User: The target is a DUF4406 domain-containing protein from Megasphaera.

Target sequence: MLMVYVSHPWGGKRGNEINADEETTKLQLDYDDVVFVSPIHAIRTGGYNKVDYVDGLAYAIELMRRCDIVYVAPGWRESTGCRAEVEEARRKNIPIVTNRQQLEEQLERTCELTSKMYYQPIRRQYVWNLLEEIGGYHA

Starting nanobody, numbered sequentially like the target: QVQLVESGGGLVQPGRSLRLSCAASGYTTNPFYMAWYRQAPGKQRELVASIFDDGDTEYADSVKGRFTISRDNGKNTVYLQMNSLKPEDTAVYYCNVQGTPYWGQGTQVTVSS

Computed backbone of the complex, before any changes:
């Protein structure tokens, strides 16, 4: 599966955290062949202001560099964190999109490149077979 | 399939103008951004100008006021108008779409007396 980094304004604000959670959830439910990654949820630092802003952004950028595509939320220009992530993605040649139409087109192109690089998505049947091998349960 | 075709380069004298174009076939949407980069011999590829899907533009300090990036709606073609060319503008110019790793052959610009 391709991994898509969700760059969203947050700045420790509760409203931004809720918006990022809602947007990431909608994307994940709508594109079930793709993994969406939000640094707000993936990087647990013990709460707002528990880590220096620059160190927190460094963690987020490290995560972003391991993703195949950057999805940047509307309003990114007013967020220092989003602007930094966009600039780094450009420096590292990670494709950037800001809406679903751009995302769908870029997913197709990146899937073509990944297929040539032998990138293989995990499928539901593969997971079922793995669960059977370890004596797991059917859901 | 994405193909990037740069054109419009050439040999010109200092102070003259050139207009580069790049056709980005294979896109059906308005890309997040399109950009021009340049690479001189022995140097790293550097950003020259960007135009975003909202029409906003960015320029390298070395070209501000001399170069203008623009695009053609509906064709996914990006242009670079280069005025007041200097010998330090000599490079191969490349276009890029959305930060993807897709690069064309580039177009050579040589500014020499």
């Amino acid at each position: 599966m391709l991994m898509v980094y969700v760059s969203h304004p947050w700045g420790g604000k509760r409203g931004n955290e809720i918006n990022a959670d809602e947007e990431t959830t909608k994307l994940q439910l709508d594109y079930d062949d793709v993994v969406f990654v939000s640094p707000i949820h993936a990087i647990r630092t013990g709460g707002y202001n528990k880590v220096d802003y620059v160190d927190g952004l460094a963690y987020a950028i490290e995560l972003m560099r391991r993703c195949d595509i950057v999805y940047v939320a509307p309003g990114w220009r007013e967020s220092t964190g989003c602007r930094a992530e966009v600039e780094e993605a450009r420096r590292k040649n990670i494709p950037i999109v800001t809406n679903r139409q751009q995302l769908e087109e870029q997913l197709e192109r990146t899937c073509e490149l990944t297929s040539k690089m032998y990138y293989q998505p995990i499928r539901r049947q593969y997971v079922w077979n793995l669960l059977e091998e370890i004596g797991g349960y059917h859901a | 399939q994405v193909q990037l075709v740069e054109s419009g380069g050439g040999l010109v004298q200092p102070g003259r103008s050139l207009r580069l174009s790049c056709a980005a076939s294979g896109y059906t949407t308005n890309p997040f951004y399109m950009a021009w980069y340049r690479q001189a011999p022995g140097k790293q590829r550097e950003l020259v100008a960007s135009i975003f899907d909202d029409g906003d533009t960015e320029y390298a300090d070395s070209v501000k006021g001399r170069f203008t990036i623009s695009r053609d709606n509906g064709k996914n073609t990006v242009y670079l108008q280069m005025n007041s060319l200097k010998p330090e503008d000599t490079a191969v110019y490349y276009c890029n779409v959305q930060g993807t790793p897709y690069w064309g052959q580039g177009t050579q610009v040589t500014v020499s007396s």

Expert: Every structure and outcome here is a computed prediction, with no experiment to confirm it.

User: Would the nanobody with T29I bind less well than the starting design?

Expert: Yes, it is predicted to bind far less well. T29 in CDR1 rests against the target's Q101 and E105, hydrogen-bonding to E105 through both backbone and side chain. The variant cannot be placed reliably, plausibly because isoleucine is bulkier and lacks the hydroxyl.

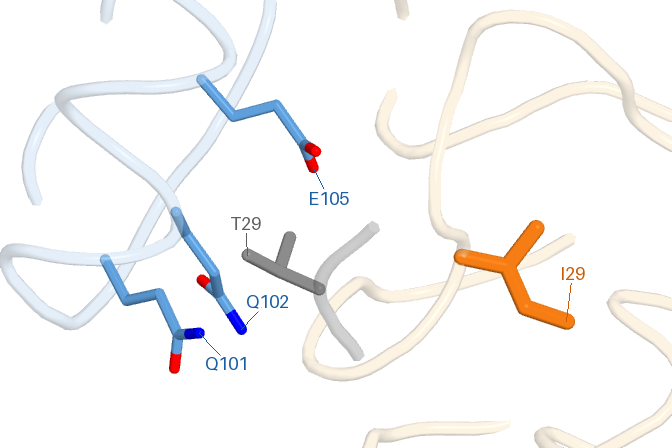
T29I overlaid on the earlier pose, with the old side chain gray, the new one orange and target Q101, Q102 and E105 blue. These views use one predicted model apiece and draw its polar contacts as dashes; a bond that most other predictions lack is treated as absent in the text.

User: Should I prioritize S50D with T100S?

Expert: No, predicted binding falls. In CDR2, position 50 trades a hydrogen bond to target R90 for a salt bridge. In CDR3, the S100 backbone bonds to target N93, but Q98 loses its bond to target Q106, which may offset those gains.

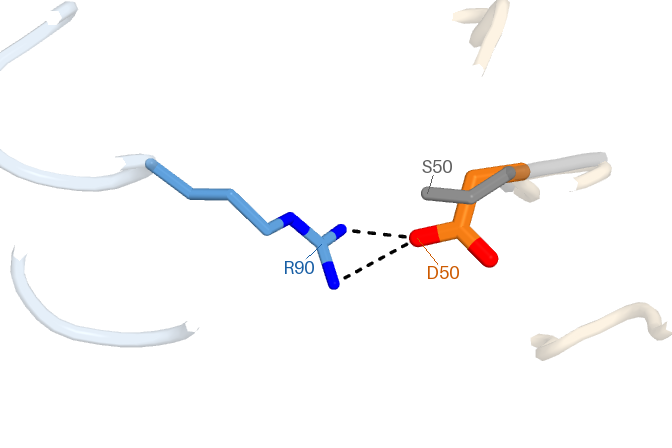
S50D beside target R90.

User: Is F52V with D54Q stronger, weaker or unchanged?

Expert: Much weaker, by prediction. In CDR2, F52 lies against target W76 and R77, while D54 pairs with that arginine's charge. Removing both ring and charge may explain why no dependable binding arrangement emerges.

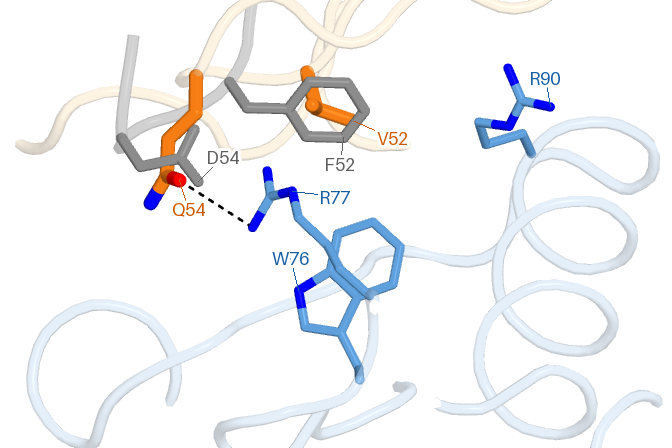
F52V and D54Q with target W76, R77 and R90.

User: What do Y33W and D53G together do to affinity?

Expert: They sharply lower predicted affinity. Y33 in CDR1 leans on target R90, and D53 in CDR2 hydrogen-bonds to target Q102. The variant's placement is uncertain, and either the larger ring or the missing bonding group could be responsible.

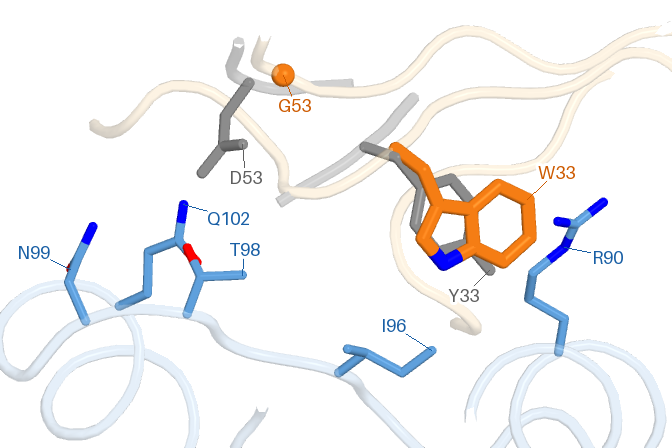
Y33W and D53G with target R90, I96, T98, N99 and Q102.

User: Would Y27W bind less well?

Expert: No, it is expected to bind about as well, so the working design remains the starting one. Y27 in CDR1 contacts target R109, and tryptophan also reaches target E105. Either ring seems adequate here.

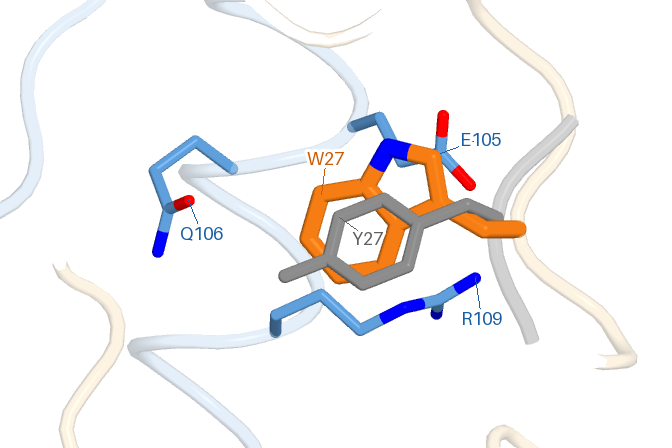
Y27W with target E105, Q106 and R109.

User: Should I favor D53N with P101Q?

Expert: No, computed binding drops steeply, with no reliable placement. Asparagine removes the charge from the binder's partner for target Q102. P101 in CDR3 only grazes target N93 and L113, but its rigidity may support the loop. This step cannot separate the two effects.

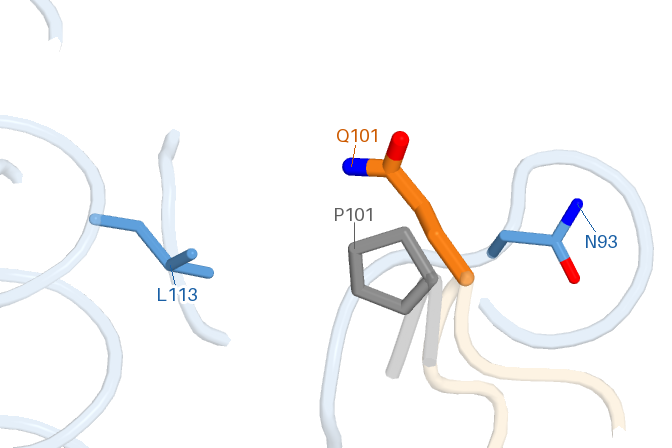
P101Q with target N93 and L113.

User: How would you classify D56A with Q98W?

Expert: As a weaker predicted binder. Alanine gives up a CDR2 salt bridge to target R77. W98 spreads across target A89, R90 and I94 through I96, but loses Q98's backbone pairing with target I96 and its bond to target Q106. The added packing apparently fails to cover these losses.

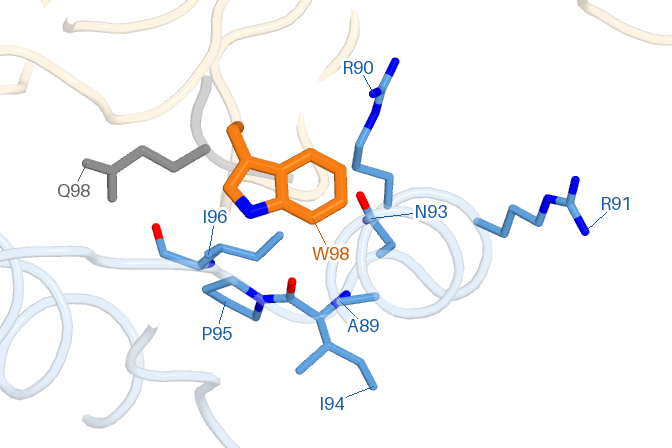
Q98W with target A89, R90, R91 and N93 through I96.

User: How do D56Q and T100N affect affinity?

Expert: They raise predicted affinity, and both enter the working design. Q56 stays against target R77 without the salt bridge. Where T100 only brushes target P95, N100 settles against it and hydrogen-bonds to target Q106. That amide may supply the gain, though neither change is tested alone.

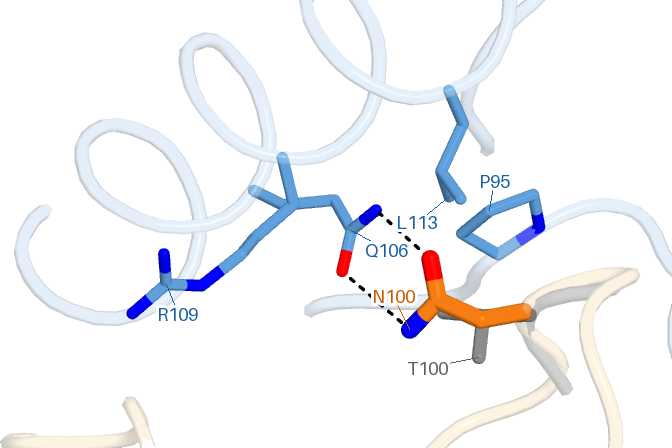
T100N with target P95, Q106, R109 and L113.

User: Would Q56D with Q98E bind less well than this working design?

Expert: Yes, modelled binding is weaker. D56 recovers the salt bridge to target R77. E98 keeps the backbone pairing with target I96 and swaps a bond to target Q106 for a salt bridge to target R109. These contacts do not readily explain the decline.

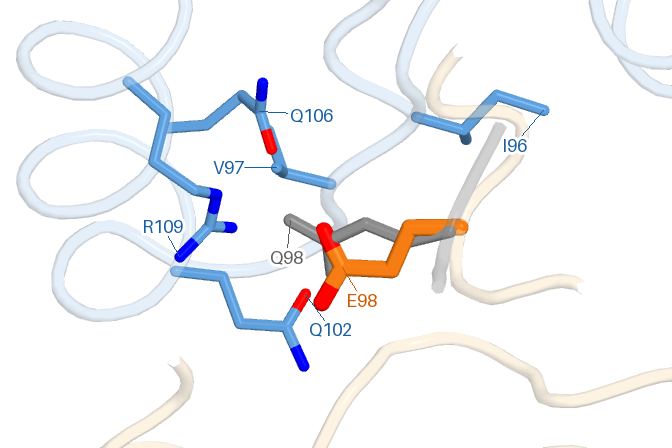
Q98E with target I96, Q106 and R109.

User: Is F32L with N100F worth prioritizing?

Expert: No, predicted binding falls a long way. F32 in CDR1 nestles among target V72, W76, I96 and T98, whereas leucine reaches only T98. F100 keeps contact with target P95 but cannot hydrogen-bond to target Q106, and binder T29 loses its side-chain bond to target E105. Poorer filling and lost polar contacts may both contribute.

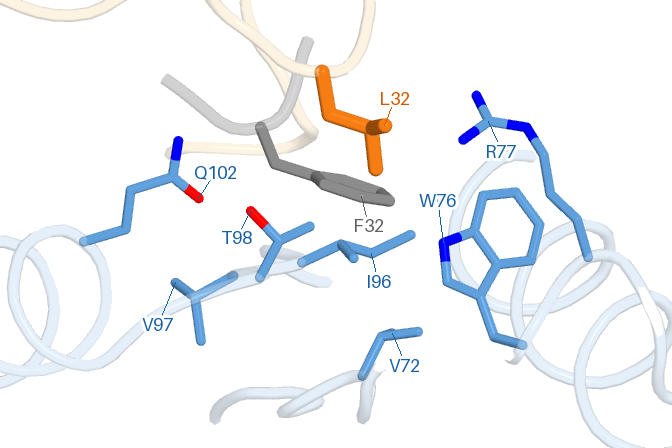
F32L with target V72, W76, I96 and T98.

User: Where does P31I belong: stronger, weaker or unchanged?

Expert: Far weaker in the prediction. Both residues merely skim target Q102, but the variant loses binder F32's contact with target V72 and binder D53's bond to target Q102. Proline probably shapes CDR1 so that other residues sit well.

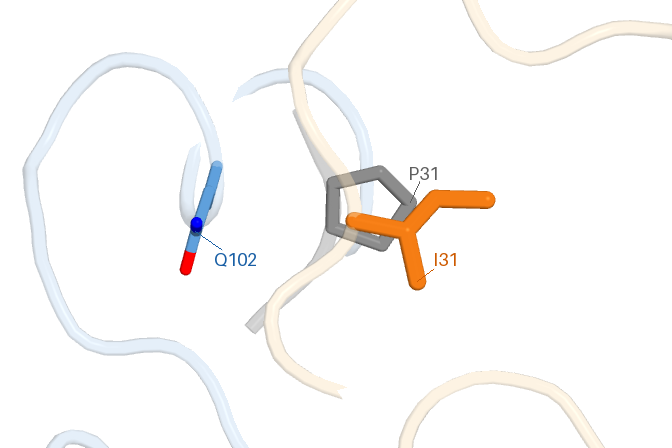
P31I beside target Q102.

User: What happens to affinity with T29S and F32L?

Expert: It is predicted to plunge, and the complex is too uncertain to interpret. Serine keeps the hydroxyl but drops a methyl from the residue facing target Q101 and E105, while leucine removes the ring beside target W76 and I96. Lost packing is a plausible cause.

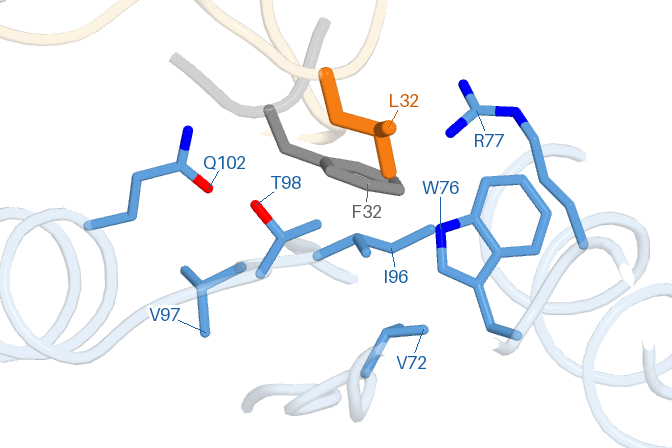
F32L amid target V72, W76, I96 and T98.

User: Would Q56D with N100E bind less well?

Expert: Yes, much less well by computation, despite their salt bridges to target R77 and R109, respectively. Binder V2 and G26 lose their hold on R109, suggesting that E100 draws it away. Binder E58 also comes near the like-charged target E87.

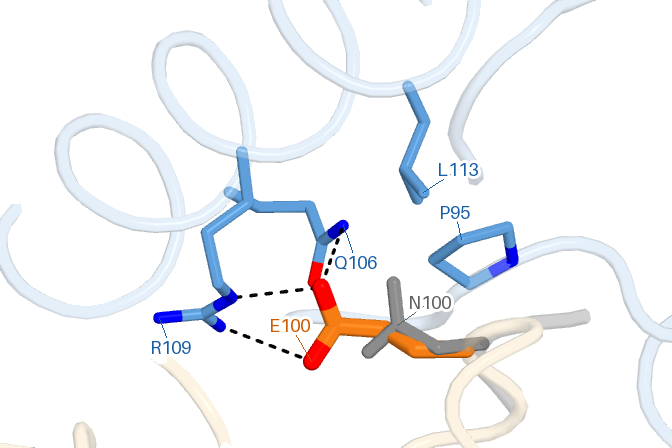
N100E with target P95, Q106, R109 and L113.

User: Should I prioritize G99F with Y102M?

Expert: Yes, predicted binding rises, and both CDR3 changes carry forward. G99 hardly meets the target, whereas F99 lies against target V86, A89, R90 and I96 and bonds through its backbone to target N93. M102 contacts target L113 as tyrosine does. Covering the largely nonpolar patch with a ring seems the likelier benefit, though this step does not isolate it.

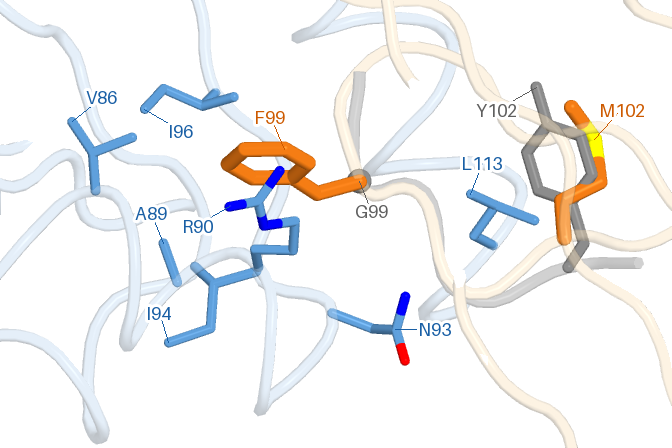
G99F and Y102M with target V86, A89, R90, N93, I96 and L113.

User: Does Q98D count as stronger, weaker or unchanged?

Expert: Stronger, as modelled, and it joins the working design. Aspartate preserves the backbone pairing with target I96 but gives up the bond to target Q106. Binder T29 regains packing against target E105, while binder F32 loses target V72. The shorter side chain may fit better, but the contacts offer no clear explanation.

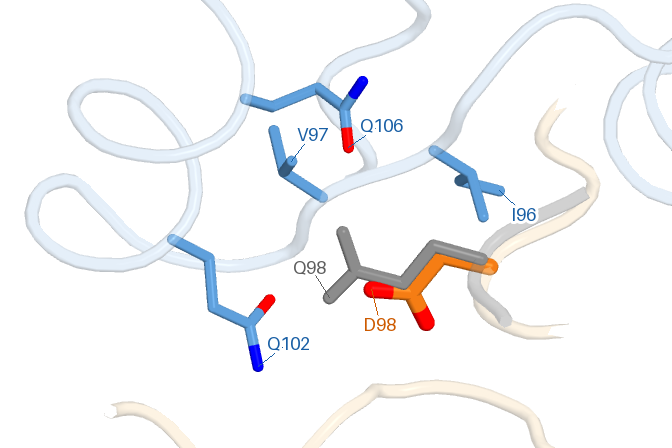
Q98D with target I96, V97, Q102 and Q106.

User: What do N30S and F52L do to affinity?

Expert: They greatly reduce expected affinity, leaving no trustworthy placement. N30 in CDR1 bonds to target Q102 through its backbone, so serine might act through loop shape. Leucine lacks the flat ring that binder F52 offers target W76.

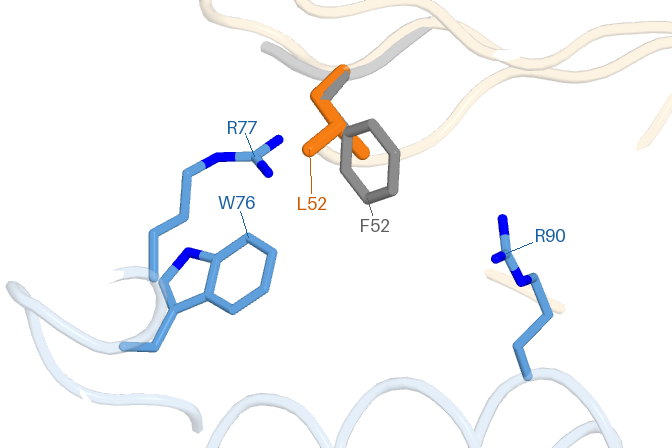
F52L overlaid on the earlier pose, with target W76, R77 and R90.

User: Would F99G with N100T bind less well?

Expert: Yes, predicted binding is far weaker. Restoring these starting residues removes the ring from target V86, A89, R90 and I96, along with hydrogen bonds to target N93 and Q106. Binder M102 remains, so this supports the importance of positions 99 and 100 as a pair.

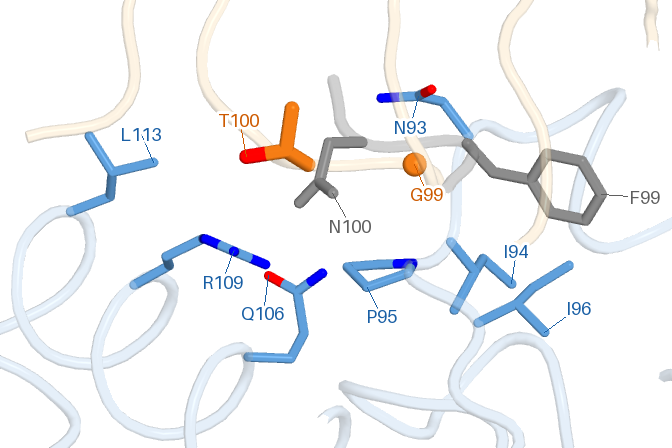
F99G and N100T with target N93 through I96, Q106 and R109.

User: Which design is best overall?

Expert: The one carrying D56Q, Q98D, G99F, T100N and Y102M. It is predicted to bind far better than the start, with a confidently modelled interface.

Final sequence: QVQLVESGGGLVQPGRSLRLSCAASGYTTNPFYMAWYRQAPGKQRELVASIFDDGQTEYADSVKGRFTISRDNGKNTVYLQMNSLKPEDTAVYYCNVDFNPMWGQGTQVTVSS

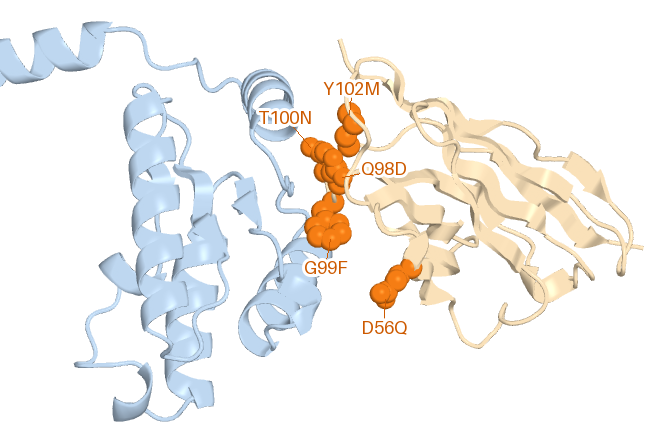
The final complex, with the target pale blue, the binder pale orange and side chains differing from the start as orange spheres.

User: What does this target want from a binder?

Expert: The predictions favor aromatic rings at three binder positions: F32 against target W76, I96 and T98, F52 against target W76, and F99 across target V86, A89, R90 and I96.

Polar contacts complete the interface. The binder's T28 and T29 offer hydroxyls to target E105, its D98 pairs backbones with target I96, and its N100 amide bonds to target Q106. Binder D54 and Q56 give target R77 an acid and an amide, while binder Y33 and E58 engage target R90. Position 27 accepts tyrosine or tryptophan beside target R109.

The predictions disfavor isoleucine at binder position 29 or in place of P31, even though that proline makes little contact. They also argue against shrinking the binder's three phenylalanines, although that evidence comes from paired changes. Avoid adding salt bridges for their own sake, since every variant that gains one here is predicted to bind less well.